# Design review: a nanobody against a Secretin/TonB short N-terminal domain

A phenylalanine on a β-strand sits in the middle of this site, with acidic and aliphatic side chains around it. The target is a Secretin/TonB short N-terminal domain-containing protein from Pseudomonas dryadis, and the binder is a 125-residue nanobody. Every structure and effect described here is predicted, and none rests on a binding measurement.

Target sequence: MGLAVVLACCCWPALRAQPATASAAVYSFDIPPQPLSSALEQFARQSRREILFTPSLVAGKRSPGVAGTLSAAQALDALLKGCGIVWSTTSADIILLHEQPPPPAPVRARGGGVDGT

Starting nanobody: QVQLVESGGGSVQAGGSLRLSCAASGSISSLYAVGWFRQAPGKEREGVAALLPRHGIIYYANSVKGRFTVSLDNAKNTVYLQMNSLKPEDTALYYCAARTRRGTTLLSPENFDYWGQGTQVTVSA

The two are predicted to dock like this:
Amino acid sequence: MGLAVVLACCCWPALRAQPATASAAVYSFDIPPQPLSSALEQFARQSRREILFTPSLVAGKRSPGVAGTLSAAQALDALLKGCGIVWSTTSADIILLHEQPPPPAPVRARGGGVDGT
Amino acid sequence: QVQLVESGGGSVQAGGSLRLSCAASGSISSLYAVGWFRQAPGKEREGVAALLPRHGIIYYANSVKGRFTVSLDNAKNTVYLQMNSLKPEDTALYYCAARTRRGTTLLSPENFDYWGQGTQVTVSA
């Protein structure tokens, strides 16, 4: 019976080539383009994640949606594309949404700062 | 059944400060969230800030971020809203509210079960 344990150890070479870990679980998403608030509620249900945002942050914004088998992070990035919103997680694994900080602005109203191309 | 009593409202000139208090009859640490809301004349009630006591999370509406600060005194069972750099647009009736159940929308009034009576904040130009 000790030889069976040794044979299980020999199966490990495939794990070192694996690009994903078990903690990078994927979920099936099917979220069509729609208002951002309802898209985020569908995301929370499909990923089983708690996501917190204010109505004012998402008001008047639309999500392009997301479909496919993705990690929660990949799906959320896709769902928020073009909305000017970023996210972070807490130690309790809760997702918080924030307004994307604007790029550094010039000293005056005239352009010529960060994007002076 | 949670009772909430706000205090600390008043009149102040633009640029001034006020501190609101929300005293709760029940343990704040047992609540999912404590929120500050406001309603200006002719406008809908809107979320200002929220505290999730169990997680230690504080979340602010974008319009008040950097100017308002929420804090909790567990010993006094009281949540504070420190309001600095006040603007005339901050004039409103301010409410403290509590939520016992989890949810995905933190600062929606419809998700809060218990409400205080409100305290008036008036900011003159």

Numbering is sequential along each chain and follows no antibody scheme. All mutations are in the binder, and each variant is compared with the parent, the best design so far.

At the start, the binder's CDR3 follows the target from Glu50 to Pro55, while CDR2 covers target Thr90, Ile94 and Leu96 to His98. Binder Tyr32, in CDR1, hydrogen-bonds to target Glu50, and framework Asn62 to target Glu99.

## p.Leu107Arg

For binding to the target, p.Leu107Arg is predicted to be detrimental. Leu107, in CDR3, rests against target Thr54, and with arginine the complex cannot be modelled reliably. A long, charged side chain probably suits this uncharged spot poorly.

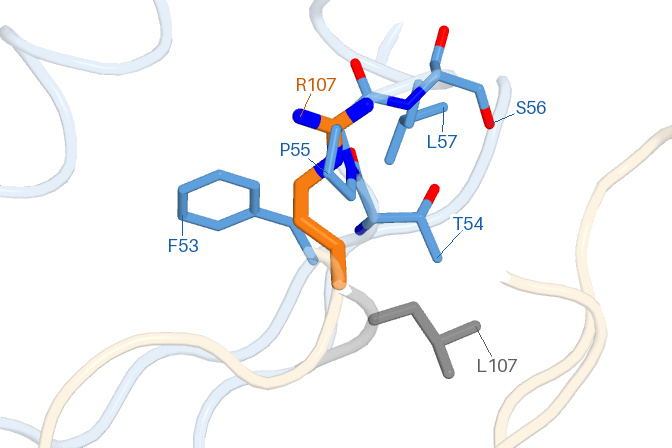
Binder p.Leu107Arg laid onto the parent's pose near target Phe53, Thr54 and Pro55, with the old side chain gray, the new one orange and target residues blue. These views use one predicted model apiece and draw its polar contacts as dashes; the description keeps to bonds found in a majority of the models.

## p.Leu52Glu/p.Tyr59Val/p.Ser108Asn

The CDR2 and CDR3 mutations p.Leu52Glu/p.Tyr59Val/p.Ser108Asn weaken predicted binding. Binder Leu52 only grazes target Leu52, and binder Ser108 meets target Pro55. Binder Tyr59 spans target Phe53, Thr54, Leu97 and His98 and hydrogen-bonds to the Leu97 backbone. Valine lacks its reach and hydroxyl, a plausible cause, but the variant's placement is too uncertain to tell.

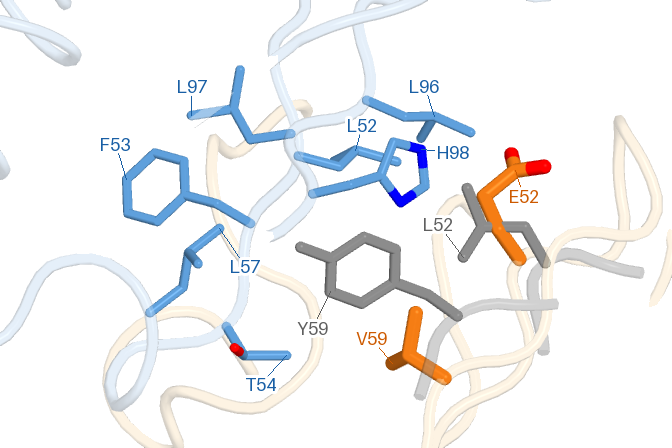
Binder p.Tyr59Val and p.Leu52Glu near target Leu52, Phe53, Leu97 and His98.

## p.Thr105Leu

On this prediction, p.Thr105Leu would make binding much stronger. Thr105, in CDR3, lies against target Phe53. Leucine instead contacts target Leu52 and forms backbone hydrogen bonds with target Ile51 and Phe53.

Its neighbours adjust. Binder Leu106 gives up target Leu52 and its backbone bond to Phe53, and lies against Phe53 instead. Binder Thr104 gains a hydrogen bond to the target's Arg49 backbone, and binder Tyr59 reaches target Leu52. The hydrophobic side chain seems to settle CDR3 into a better register along the target strand. This variant becomes the parent.

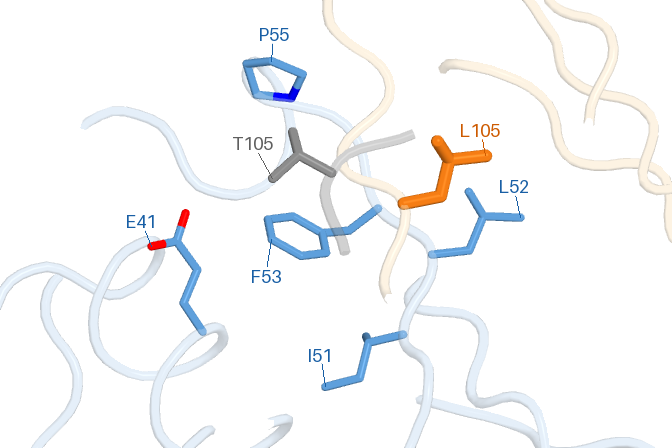
Binder p.Thr105Leu beside target Ile51, Leu52 and Phe53.

## p.Tyr32Arg/p.Arg101Pro/p.Leu106Lys

For binding to the target, p.Tyr32Arg/p.Arg101Pro/p.Leu106Lys is predicted to be strongly detrimental. Binder Arg32 forms a salt bridge with target Glu50, and Pro101, like the arginine before it, makes no steady contact. Binder Lys106 pairs with target Glu41 and keeps Phe53 but leaves Thr54 and Pro55.

Binder Arg102 loses its Glu50 salt bridge, and Thr104 loses contacts with target Arg49 and Ile51. New charge pairs apparently cannot offset a disturbed CDR3.

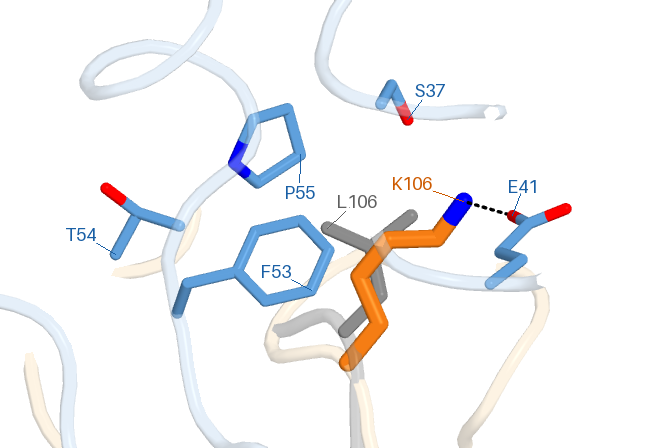
Binder p.Leu106Lys near target Glu41, Phe53, Thr54 and Pro55.

## p.Gly103Trp/p.Leu106Ile/p.Leu107Asp

The CDR3 mutations p.Gly103Trp/p.Leu106Ile/p.Leu107Asp greatly weaken predicted binding. In the parent, the binder's Gly103 backbone bonds to target Glu50, Leu106 covers target Phe53 to Pro55, and Leu107 pairs with the target's Phe53 backbone. No dependable complex emerges. Added bulk, branching or charge could each disrupt this closely fitted stretch.

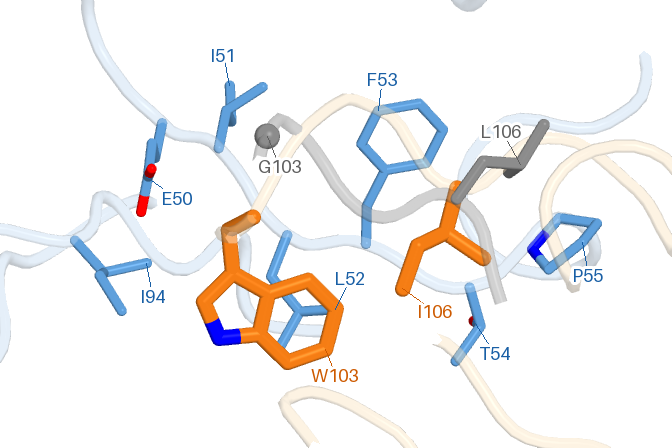
Binder p.Gly103Trp and p.Leu106Ile along target Glu50 to Pro55.

## p.Tyr32Trp/p.Tyr59Arg/p.Leu107Tyr

On this prediction, p.Tyr32Trp/p.Tyr59Arg/p.Leu107Tyr would make binding much weaker. The binder loses the hydroxyl that meets target Glu50, the ring lying between target Phe53 and Leu97, and the leucine beside target Thr54. With no trustworthy model of the complex, their shares of the loss are unknown.

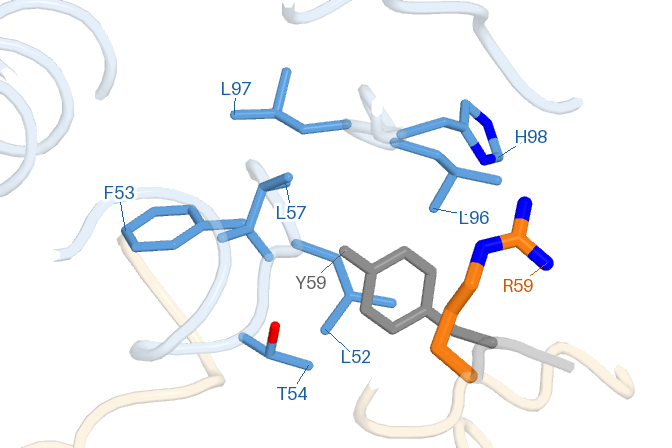
Binder p.Tyr59Arg near target Leu52, Phe53, Leu96, Leu97 and His98.

## p.His55Tyr

For binding to the target, p.His55Tyr is predicted to be detrimental. Both histidine and tyrosine at this CDR2 position touch target Ala92 and Ile94, so the contacts do not explain the loss. The smaller ring may simply fit better.

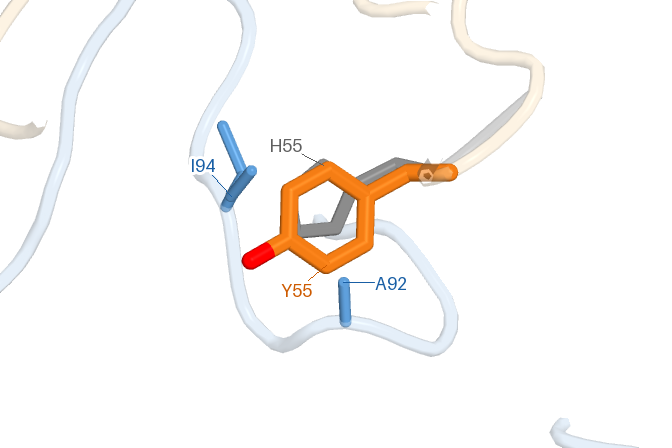
Binder p.His55Tyr beside target Ala92 and Ile94.

## p.Tyr32Arg/p.Arg101Pro/p.Thr104Leu

The CDR1 and CDR3 mutations p.Tyr32Arg/p.Arg101Pro/p.Thr104Leu greatly weaken predicted binding. Binder Arg32 again pairs with target Glu50, and Pro101 makes no steady contact. Binder Leu104 touches the target helix at Glu41 and Ala44 but lacks threonine's hydrogen bonds to the Arg49 and Ile51 backbone.

Binder Arg102 loses its salt bridge, Leu105 its backbone bond to target Phe53, and Asn62 its close fit against target Glu99. Both weakened variants with Arg32 and Pro101 lose that salt bridge, which casts suspicion on the shared mutations.

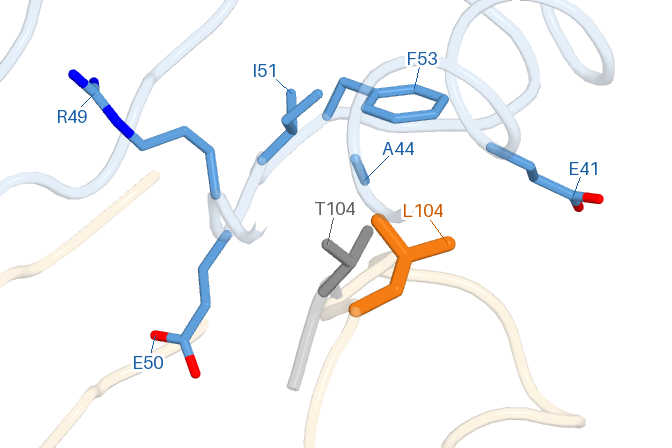
Binder p.Thr104Leu near target Glu41, Ala44, Arg49 and Ile51.

## p.Ser108Gly

On this prediction, p.Ser108Gly would make binding about the same. Serine at this CDR3 position rests on target Pro55, which glycine hardly reaches, and binder Thr104 loses touch with target Ala44. These contacts appear to contribute little. The parent keeps its serine.

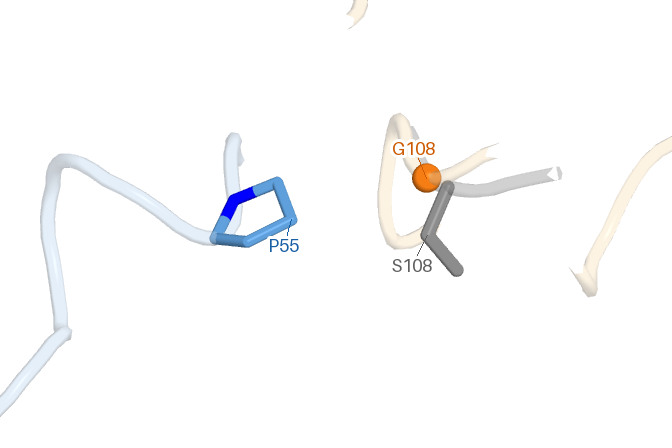
Binder p.Ser108Gly beside target Pro55.

## p.His55Val/p.Leu105Glu/p.Leu106Arg

For binding to the target, p.His55Val/p.Leu105Glu/p.Leu106Arg is predicted to be strongly detrimental. Charges replace the CDR3 leucines covering target Leu52 to Pro55, and valine replaces the histidine by target Ala92 and Ile94. The modelled placement is unreliable. Charged groups on a largely nonpolar surface are a likely, though unisolated, cause.

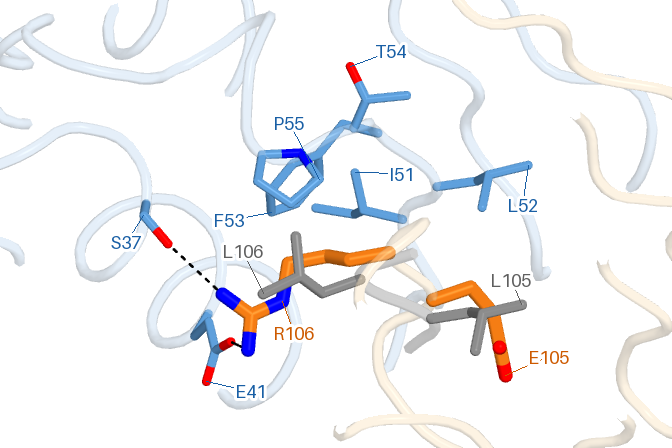
Binder p.Leu106Arg and p.Leu105Glu near target Glu41, Leu52, Phe53 and Pro55.

## p.Arg102Asn/p.Thr104Ala/p.Leu105Tyr

The CDR3 mutations p.Arg102Asn/p.Thr104Ala/p.Leu105Tyr greatly weaken predicted binding. They remove the charge paired with target Glu50 and the hydroxyl near the target's Arg49 and Ile51 backbone, and enlarge the side chain on target Leu52. Any could matter, and the complex is too uncertain to separate them.

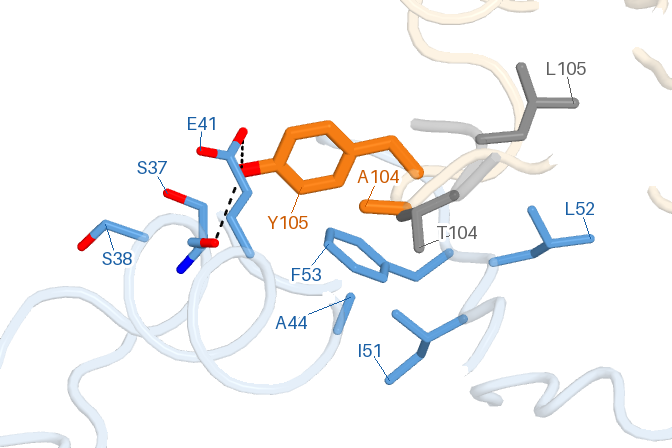
Binder p.Leu105Tyr and p.Thr104Ala near target Ala44, Ile51, Leu52 and Phe53.

## p.Tyr32Arg

On this prediction, p.Tyr32Arg alone would leave binding essentially unchanged. The hydrogen bond to target Glu50 becomes a salt bridge, and binder Leu52 gains target Ile94. Binder Tyr59 loses its close fit against target Leu97, and Thr104 its bond to the target's Arg49 backbone. With binder Arg102 already paired to Glu50, another positive charge may add little. The parent is retained.

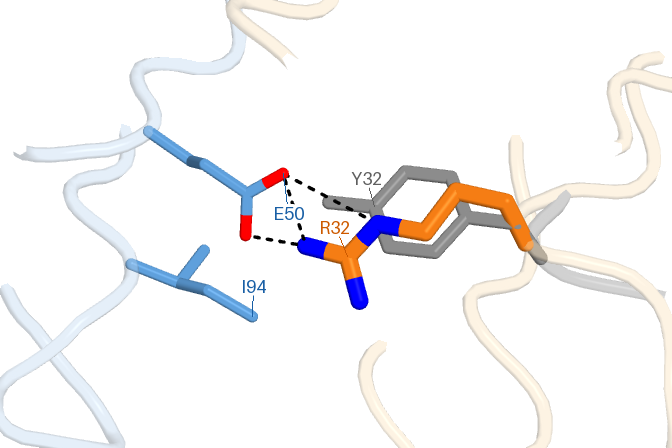
Binder p.Tyr32Arg near target Glu50 and Ile94.

## p.Tyr32Trp/p.Tyr59Glu/p.Leu106Tyr

For binding to the target, p.Tyr32Trp/p.Tyr59Glu/p.Leu106Tyr is predicted to be strongly detrimental. Larger rings replace the binder side chains at target Glu50 and at Phe53 to Pro55, and an acid replaces the ring beside target Leu52 and Leu96. Crowding or a buried charge could be responsible, but no credible docking is available to check.

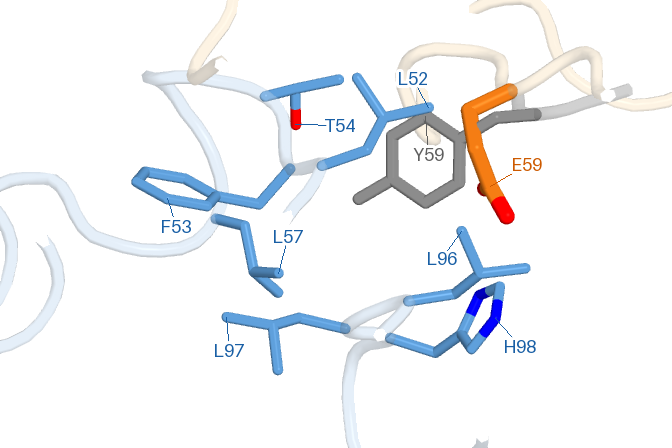
Binder p.Tyr59Glu near target Leu52, Phe53, Leu96 and Leu97.

## p.Arg101Pro

The CDR3 mutation p.Arg101Pro greatly weakens predicted binding. Neither residue makes steady contact with the target, yet binder Thr104 loses its bond to the target's Arg49 backbone and Leu105 its bond to the Phe53 backbone. Proline restricts the main chain and has no amide hydrogen, so it probably distorts the loop. This mutation could account for much of the loss in the earlier variants that carry it.

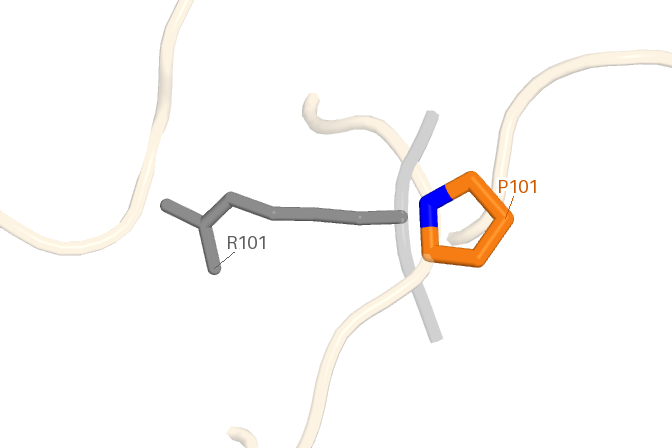
Binder p.Arg101Pro, with no target residue close enough to be drawn.

## p.Tyr32Met/p.His55Thr/p.Tyr59Asp

On this prediction, p.Tyr32Met/p.His55Thr/p.Tyr59Asp would make binding much weaker. The binder gives up aromatic side chains facing target Glu50, Ile94 and the patch around Leu97, and cannot be placed with confidence. Aspartate seems especially ill suited to replace Tyr59's broad contact, although its effect is not isolated.

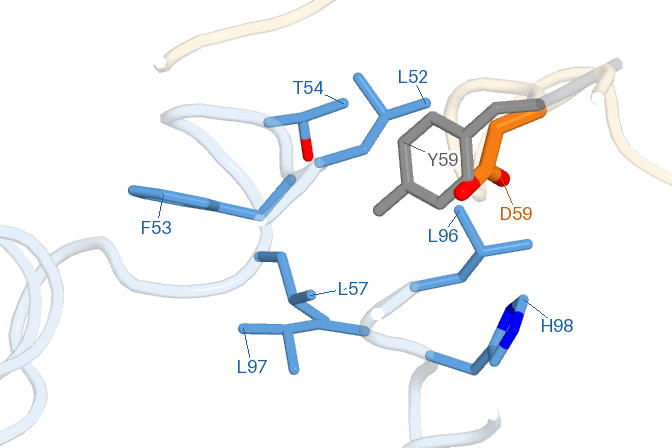
Binder p.Tyr59Asp laid onto the parent's pose near target Phe53, Leu96, Leu97 and His98.

## p.Tyr32Arg/p.Ala33Leu/p.Thr104Leu

For binding to the target, p.Tyr32Arg/p.Ala33Leu/p.Thr104Leu is predicted to be beneficial. Binder Arg32 pairs with target Glu50, while position 33 makes no steady contact before or after. Binder Leu104 trades threonine's contacts with target Ala44, Arg49 and Ile51 for Glu41 and Phe53. Binder Leu105 gains target Glu50 and loses its backbone bond to Phe53, so that bond appears dispensable.

Since p.Tyr32Arg is neutral alone, the gain may come from Leu104 covering the target's phenylalanine, from Leu33 supporting the loops, or from the combination. All three mutations pass into the new parent.

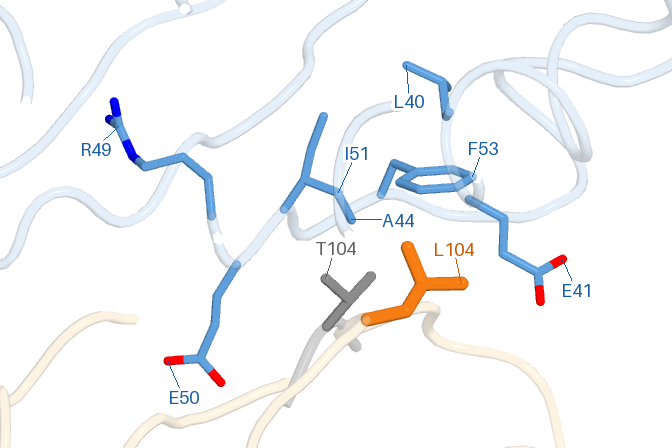
Binder p.Thr104Leu near target Glu41, Ala44, Ile51 and Phe53.

## p.Tyr59Phe/p.Leu106Lys/p.Leu107Pro

The CDR2 and CDR3 mutations p.Tyr59Phe/p.Leu106Lys/p.Leu107Pro greatly weaken predicted binding. Phenylalanine lacks the hydroxyl for bonding to the target's Leu97 backbone, and lysine brings charge to the position covering target Phe53 to Pro55. Proline may disrupt backbone pairing with target Phe53. These remain inferences, as the complex is not reliably modelled.

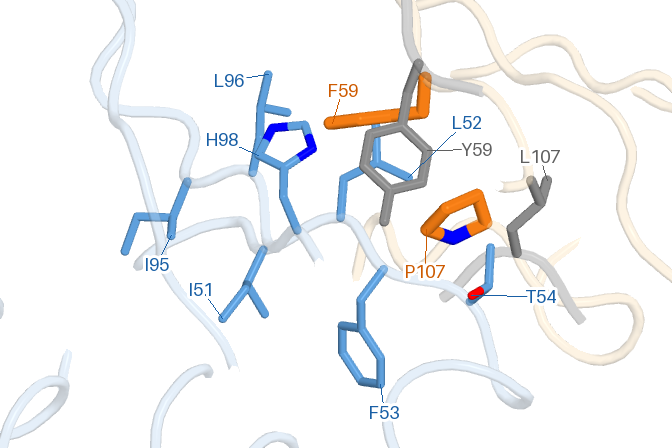
Binder p.Tyr59Phe and p.Leu107Pro laid onto the parent's pose near target Phe53, Thr54, Leu96 and His98.

## p.Ile57Ser/p.Arg102His/p.Leu105Trp

On this prediction, p.Ile57Ser/p.Arg102His/p.Leu105Trp would make binding weaker. Binder Ser57 keeps target Thr90 but loses Ile94 and Leu96, and His102 offers target Glu50 a hydrogen bond in place of a salt bridge. Binder Trp105 adds target Ile94 and a backbone bond to Phe53, while binder Leu33 reaches target Leu52 and Leu104 reaches target Ile51. The losses at positions 57 and 102 may outweigh these gains, so tryptophan itself remains unjudged.

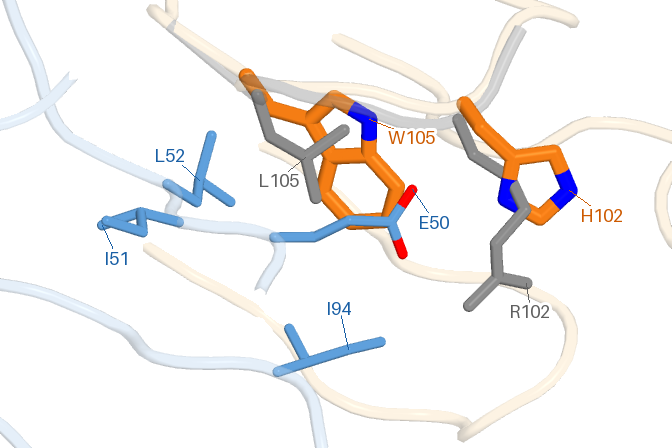
Binder p.Leu105Trp and p.Arg102His near target Glu50, Ile51, Leu52 and Ile94.

## The resulting design

The best design overall carries p.Tyr32Arg/p.Ala33Leu/p.Thr104Leu/p.Thr105Leu. Its interface is modelled with confidence, and its predicted binding is far better than that of the starting nanobody.

Final sequence: QVQLVESGGGSVQAGGSLRLSCAASGSISSLRLVGWFRQAPGKEREGVAALLPRHGIIYYANSVKGRFTVSLDNAKNTVYLQMNSLKPEDTALYYCAARTRRGLLLLSPENFDYWGQGTQVTVSA

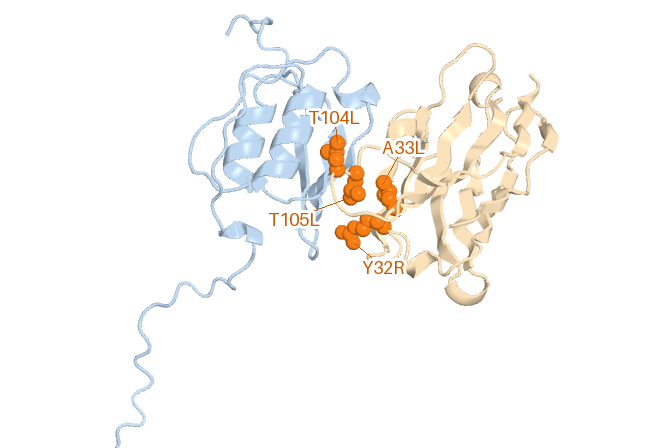
The whole final complex, with the target pale blue, the binder pale orange and side chains that differ from the start as orange spheres.

## What this target wants from a binder

The predictions favor a hydrophobic CDR3 running along the target strand, with backbone bonds from binder Leu105 to target Ile51 and from Leu107 to target Phe53. Leucine at 105, against target Leu52, is the best-supported gain. Leucines at 106 and 107 cover target Phe53 to Pro55, and leucine at 104 is favored in company with Arg32 and Leu33.

At target Glu50, the models favor keeping binder Arg102 and Gly103, with either tyrosine or arginine at 32. In CDR2 they favor His55 and Ile57 over the patch around target Ile94, and Tyr59 with its ring and its bond to the target's Leu97 backbone. Every variant replacing Tyr59 fares worse, though each carries other mutations too. Position 108 tolerates serine or glycine.

Proline at binder position 101, tyrosine at 55 and arginine at 107 are each disfavored on their own. Combined mutations also argue, less directly, against charged side chains at 59 and 105 to 107. Even when a new salt bridge forms, the predictions favor preserving the shape of CDR3 and its nonpolar fit to the target strand.